Substitutions in a nanobody against a plant cystatin domain

The starting design is a nanobody modelled against a cystatin domain-containing protein from Rosoideae, with CDR2 lying across the target's strands and CDR1 and CDR3 making contacts alongside. All structures and binding changes here come from computational prediction, not measurement.

Target: MLRARYVLALLTVLFPLLAAGTEQNDASGWKPVLDISDRLVIDIGKFAVYEYDQNNHKDLVFQNVTEGAYKDVKEGTQYRLVITVRDNDSTLNPNPVYQAIVFRRPWDRFKKLLSFVQISN

Starting nanobody: EVQLVESGGGLVQAGGSLRLSCAASGFTVSNNYMGWYRQAPGKQRVVVASISIFGFTQYPDSVKGRFTISRDNAKNTVYLQMNSLKPEDTAVYYCAKAPHARASIDHWGQGTQVTVSS

A model of the two together, with the target as the first chain:
Amino acid sequence: MLRARYVLALLTVLFPLLAAGTEQNDASGWKPVLDISDRLVIDIGKFAVYEYDQNNHKDLVFQNVTEGAYKDVKEGTQYRLVITVRDNDSTLNPNPVYQAIVFRRPWDRFKKLLSFVQISN
Amino acid sequence: EVQLVESGGGLVQAGGSLRLSCAASGFTVSNNYMGWYRQAPGKQRVVVASISIFGFTQYPDSVKGRFTISRDNAKNTVYLQMNSLKPEDTAVYYCAKAPHARASIDHWGQGTQVTVSS
């Protein structure tokens, strides 16, 4: 049986993640990232936080990716990630959660941050 | 404060259908990992459907093809459509939330009884 790497954080919420019958492909073409601990996915998450910090003068520290999706587009791939961070500038919400969208072109490793939005609880 | 209120349970004959609702307040359902669990008498509470923040759904083999989780973000409500019900589906059904996929469940609803007669 293939190792399920999609989600491990919830108590008995998940049954084994097999490709057949458990994955839903929506009309928008987004597909789940099955291995959210993959080095490429983590690097994309780190890029998103770094880019946001530089552009917005923030001091967020990347913690983890908790969910990912991808969509192939004409010249590359868009990644949508749920990212947990530590916000060094906030005492009231020190561990916020963000959704990021990053375009990546694999042949030259170009990346562009398209969206970085805090998810409210 | 955070609340989850289940409704739609009841008595139904085998082969029938029911739709459960989970009305949520104090948080946004589409910003959370949401699930349906059930607990039969004398058994552990187990997941029967989940929906991720991005809308991906998962089901155990015992209900796959018969149960469908969905959400209506405008009503801040999660649903469980249950078709082709079997007596084995008899249980108290609970709505649950977690902040994200790597977090523990932090809130449960009160539960709604589903009874499937043969």

Numbering is sequential along each chain, not by an antibody scheme. The binder hydrogen-bonds to target Glu67 through Ser52 and the backbones of Ile53 and Phe54, while its Phe27 rests against target Asn121. Each mutant is made from the best binder so far, the template, and compared with it.

The first mutant changes phenylalanine 54 to tyrosine and glutamine 58 to glutamate. Phe54 covers target Glu67 to Ala69, Arg80 to Val82 and Gln99; Gln58 grazes target Leu14, Leu17 and Thr22. When both are introduced, predicted binding declines sharply, and no reliable pose emerges. A buried hydroxyl or the added negative charge could be responsible.

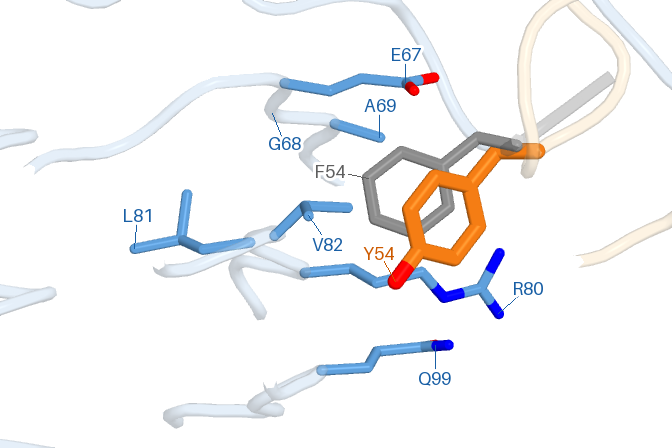
Phenylalanine 54 to tyrosine, overlaid on the template's pose near target Glu67 and Val82, with the old side chain gray, the new orange and target residues blue. These views use one predicted model apiece and draw its polar contacts as dashes; a bond that most other predictions lack is treated as absent in the text.

Next come phenylalanine 54 to histidine, on that same patch, and glycine 55 to alanine, which as glycine brushes target Gln24. The pair is predicted to weaken binding greatly, leaving the placement uncertain. Histidine may be too polar, or the loop may need glycine's flexibility.

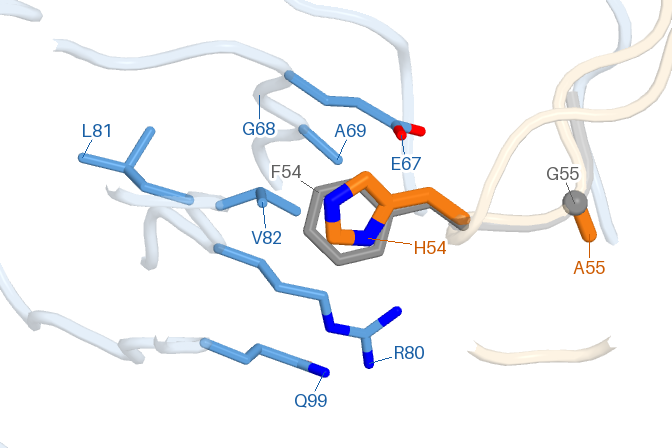
Phenylalanine 54 to histidine and glycine 55 to alanine, overlaid near target Glu67 and Val82.

Arginine 102, which lies against target Ile36 and Thr66, is changed to lysine. This mutant shows improved predicted binding and becomes the template. The pose shifts but lysine keeps the same partners, so the contacts don't explain the gain.

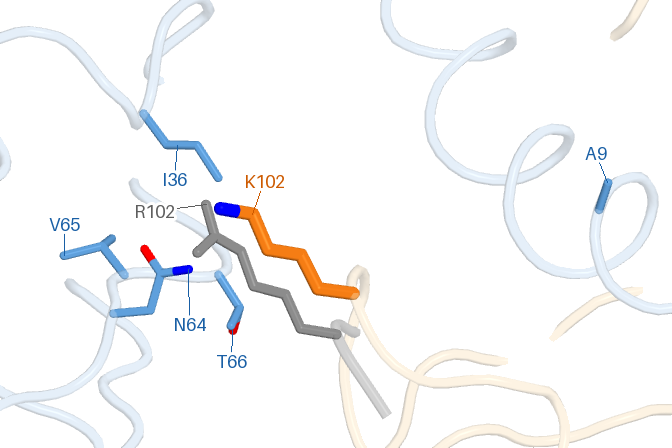
Arginine 102 to lysine, with target Ile36 and Thr66.

Threonine 28 to arginine alters a residue whose backbone hydrogen-bonds to that of target Asn121. This binder is expected to engage about as tightly as the template, which stays. Arginine keeps the bond and adds packing on Asn121, apparently worth little.

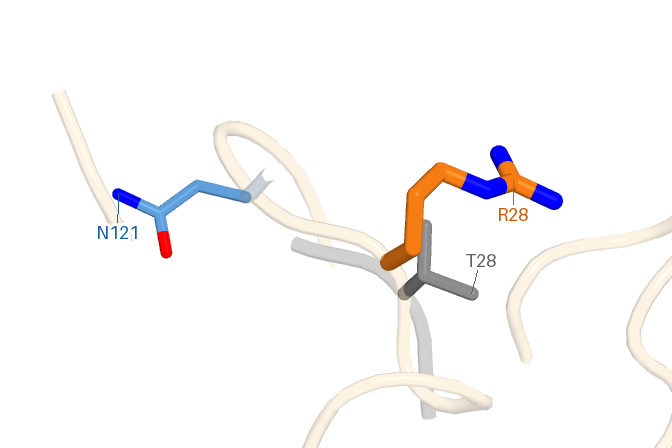
Threonine 28 to arginine, with target Asn121.

Phenylalanine 54 to valine replaces the ring over target Gly68 and Val82. With this substitution, modelled binding falls steeply, with no dependable pose. Valine is nonpolar but probably too short to cover the patch.

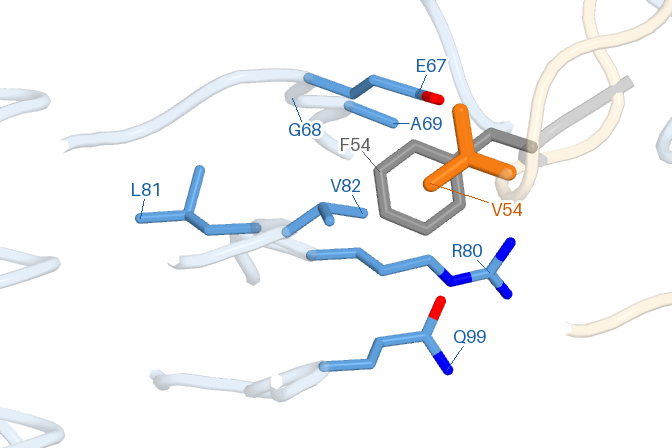
Phenylalanine 54 to valine, with target Gly68, Arg80 and Val82.

Asparagine 31 to serine is paired with phenylalanine 54 to lysine, again on the strand patch. Asn31 touches target Ile119 and bonds to the Ser120 backbone. The calculation predicts much weaker binding and cannot place the binder with confidence. A charge near target Arg80 and Val82 is a plausible cause, though serine may contribute.

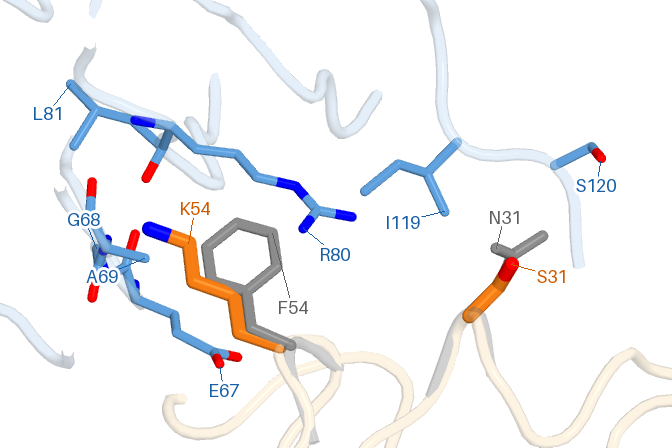
Phenylalanine 54 to lysine and asparagine 31 to serine, overlaid near target Arg80 and Ile119.

Another mutant combines phenylalanine 56 to serine with glutamine 58 to threonine. Phe56 sits against target Lys31, Pro32 and Ala69, while Gln58 now skims target Phe15 and Gly21. It shows greatly reduced computed binding and no settled pose. Losing the ring seems the likelier cause, given how little Gln58 touches.

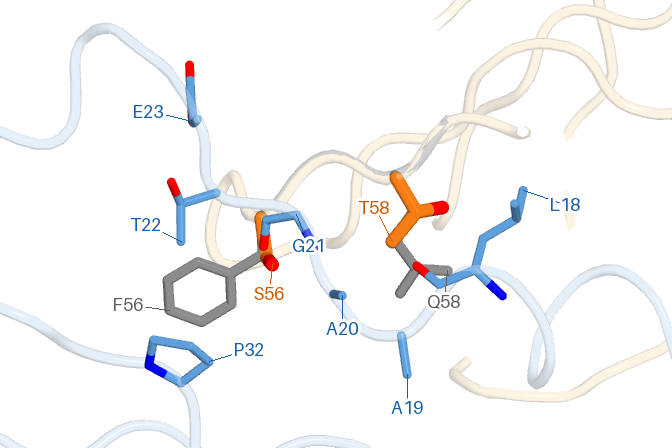
Phenylalanine 56 to serine and glutamine 58 to threonine, overlaid near target Gly21 and Pro32.

Isoleucine 53 to histidine comes with alanine 101 to threonine. Ile53 contacts target Val82 besides its bond to Glu67, and Ala101 just reaches target Thr66. This binder is predicted to engage far less tightly than the template, in no clear orientation. A polar ring may suit Val82 poorly, but neither substitution is tested alone.

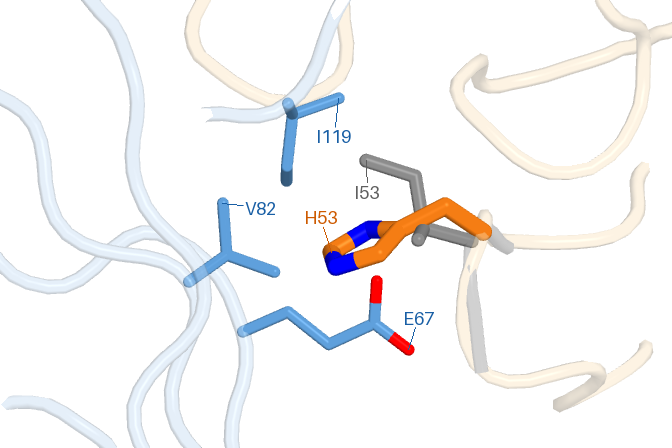
Isoleucine 53 to histidine, overlaid near target Glu67, Val82 and Ile119.

Threonine 57, in light contact with target Thr22 and Glu23, is changed to asparagine. Predicted binding holds steady, and the template is kept. Asparagine is equally peripheral. Elsewhere, binder Gln58 gains packing on target Thr22 while binder Asn31 loses its hydrogen bond, perhaps an even trade.

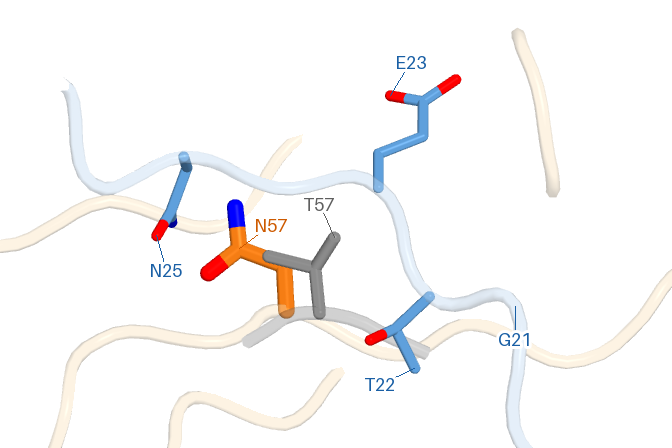
Threonine 57 to asparagine, with target Thr22 and Glu23.

Asparagine 31 to phenylalanine and histidine 100 to asparagine affect separate sites: Asn31 meets target Ile119 and Ser120, and His100 meets target Thr66 and Thr84. Together they are predicted to leave binding about unchanged and are not kept. Phe31 retains only Ile119, Asn100 only Thr66, and binder Lys102 leaves Thr66. In the shifted pose, binder Tyr33 packs against and bonds to target Glu67, which may compensate.

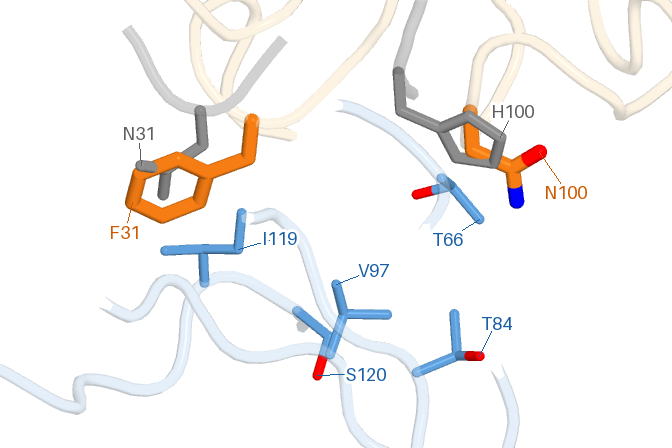
Asparagine 31 to phenylalanine and histidine 100 to asparagine, with target Ile119, Thr66 and Thr84.

Phenylalanine 56 to aspartate replaces the ring on target Lys31, Pro32 and Ala69. The mutant shows far weaker modelled binding and no trustworthy pose. As the serine mutant also suggests, this surface probably needs nonpolar bulk, even with a target lysine nearby.

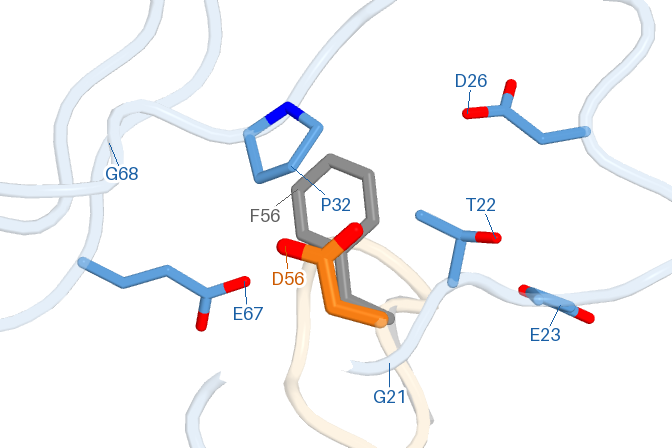
Phenylalanine 56 to aspartate, overlaid near target Asp26, Pro32 and Glu67.

Phenylalanine 54 to leucine, on the strand patch, is combined with proline 99 to lysine, where proline has no consistent contact. This binder is expected to engage more tightly than the template and replaces it. Leu54 keeps the backbone bond and touches target Glu67, Gly68, Arg80 and Val82. Lys99 finds no steady partner, while the shifted pose brings binder Phe56 against target Gln24. Leucine may supply nonpolar reach that valine lacks, though the credit cannot be divided.

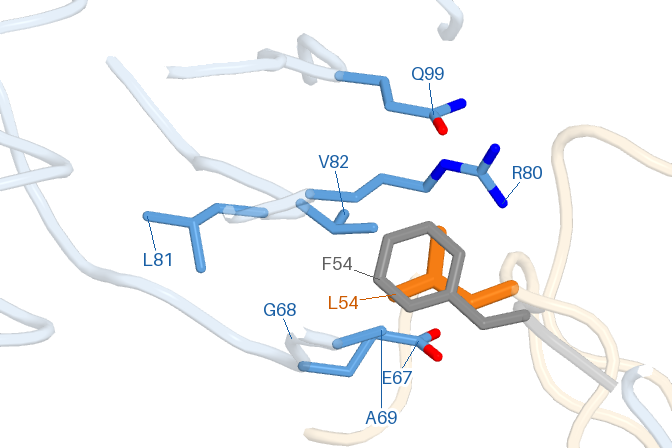
Phenylalanine 54 to leucine, with target Glu67, Arg80 and Val82.

Tyrosine 59, which grazes target Glu23, is changed to methionine. When this enters the template, computed binding stays about level, so it is not carried forward. Methionine makes no lasting contact, suggesting that the tyrosine's touch matters little.

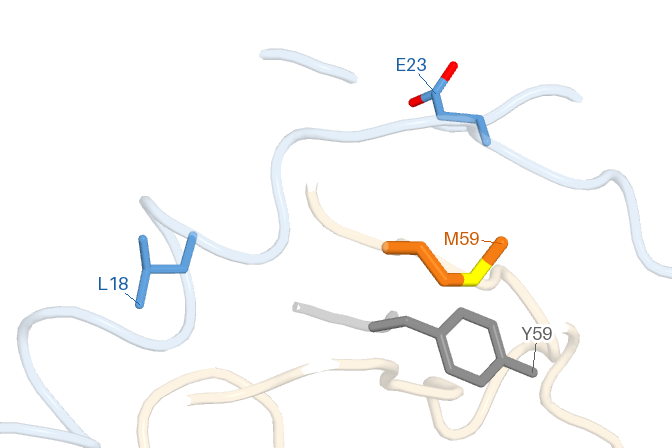
Tyrosine 59 to methionine, with target Leu18 and Glu23.

Glutamine 58 to lysine changes a residue now resting on target Thr22. It is predicted to strengthen binding and joins the template. Lys58 lies against target Leu17, possibly using its long hydrocarbon stem, though the accompanying shift in pose may matter too.

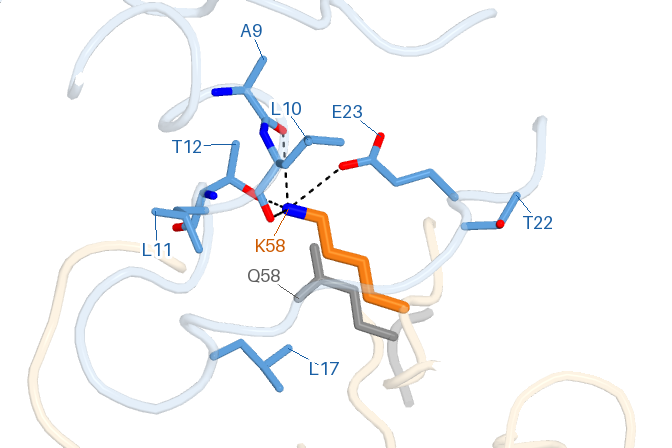
Glutamine 58 to lysine, with target Leu17 and Thr22.

Serine 52 to lysine is paired with lysine 99 to serine. Ser52 bonds to target Glu67, and in this template Lys99 bonds to the backbone of target Asn95 and touches Val97. The mutant shows sharply reduced predicted binding. Lys52 contacts Glu67 without the bond, and Ser99 has no regular partner. Binder His100 trades target Thr84 for Val97, and binder Lys102 loses target Thr66. A small hydrogen-bond donor may suit Glu67 better than a long cation, although both substitutions could contribute.

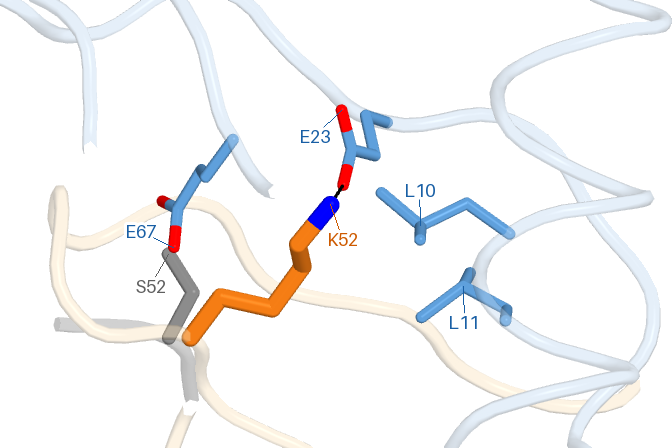
Serine 52 to lysine, with target Glu23 and Glu67.

Lysine 99 to proline, at the contact with target Asn95 and Val97, comes with serine 104 to proline, where serine has no steady partner. This binder is modelled to engage about as tightly as the template, which stays. Neither proline holds a contact, so those of Lys99 appear dispensable, pointing toward position 52 in the previous loss.

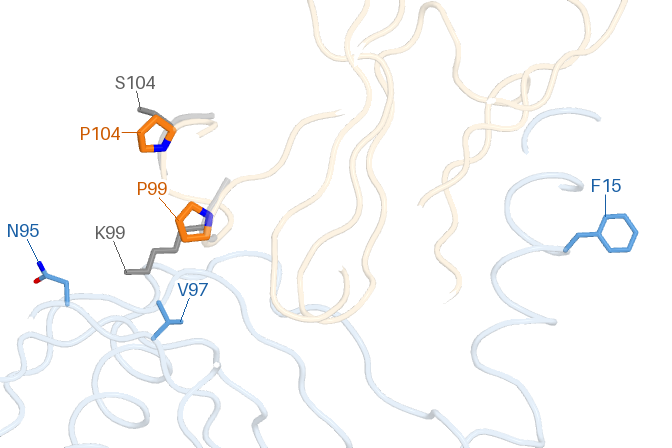
Lysine 99 to proline and serine 104 to proline, with target Asn95 and Val97.

Lysine 58, against target Leu17, is changed to asparagine. With this substitution, predicted binding declines. Asn58 only brushes target Gly21, Thr22 and Glu23, and binder Asn31 loses its bond to target Ser120 as the pose moves. Lysine's length or charge probably helps here.

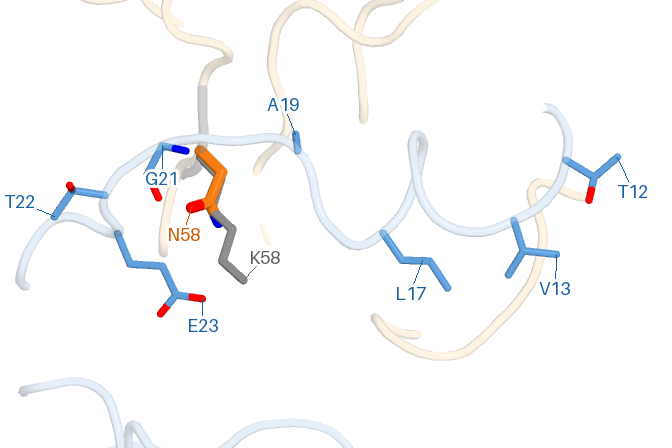
Lysine 58 to asparagine, with target Leu17, Gly21 and Thr22.

Lysine 58 to asparagine is then combined with lysine 99 to valine, replacing the partners of target Leu17 and of Asn95 and Val97. The pair is predicted to weaken binding greatly. Asn58 now touches Leu17 and bonds to its backbone, while Val99 scarcely reaches target Asn121. Valine seems to add to the cost. Since proline also gives up the Lys99 contacts, loop shape may be the reason.

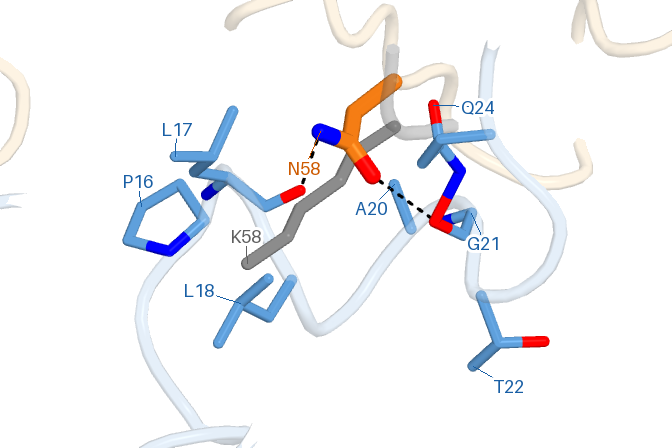
Lysine 58 to asparagine, with target Pro16, Leu17 and Leu18.

Leucine 54 to histidine changes the residue on target Glu67, Gly68, Arg80 and Val82. This mutant shows much poorer computed binding and no credible pose. With histidine now isolated, the result supports a preference for a nonpolar side chain.

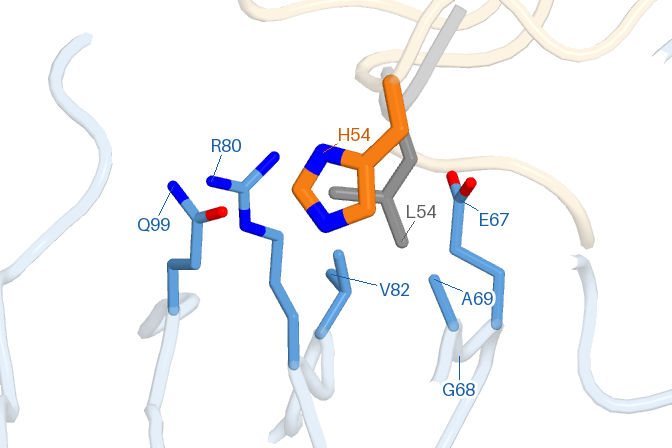
Leucine 54 to histidine, overlaid near target Glu67, Arg80 and Val82.

The best design carries phenylalanine 54 to leucine, glutamine 58 to lysine, proline 99 to lysine and arginine 102 to lysine. It is predicted to bind far better than the start, with moderate confidence in the modelled interface.

Final nanobody: EVQLVESGGGLVQAGGSLRLSCAASGFTVSNNYMGWYRQAPGKQRVVVASISILGFTKYPDSVKGRFTISRDNAKNTVYLQMNSLKPEDTAVYYCAKAKHAKASIDHWGQGTQVTVSS

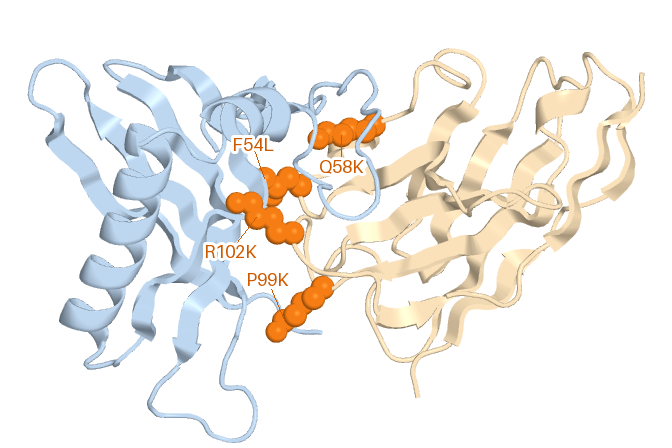
The whole final complex, with the target pale blue, the binder pale orange and side chains that differ from the start as orange spheres.

The predictions favor a binder anchored by CDR2. That means a small donor at 52 and the backbones of 53 and 54 bonding to target Glu67, a nonpolar residue such as isoleucine at 53, leucine or phenylalanine at 54 over target Val82, and phenylalanine at 56 against target Pro32. Around this core, they favor lysine at binder positions 58 and 102. Positions 28, 57 and 59 tolerate the substitutions tried, and 99 accepts lysine or proline. They disfavor polar, charged or short side chains at 54, small polar ones at 56 and asparagine at 58, and, on evidence from paired substitutions only, lysine at 52, histidine at 53 and valine at 99.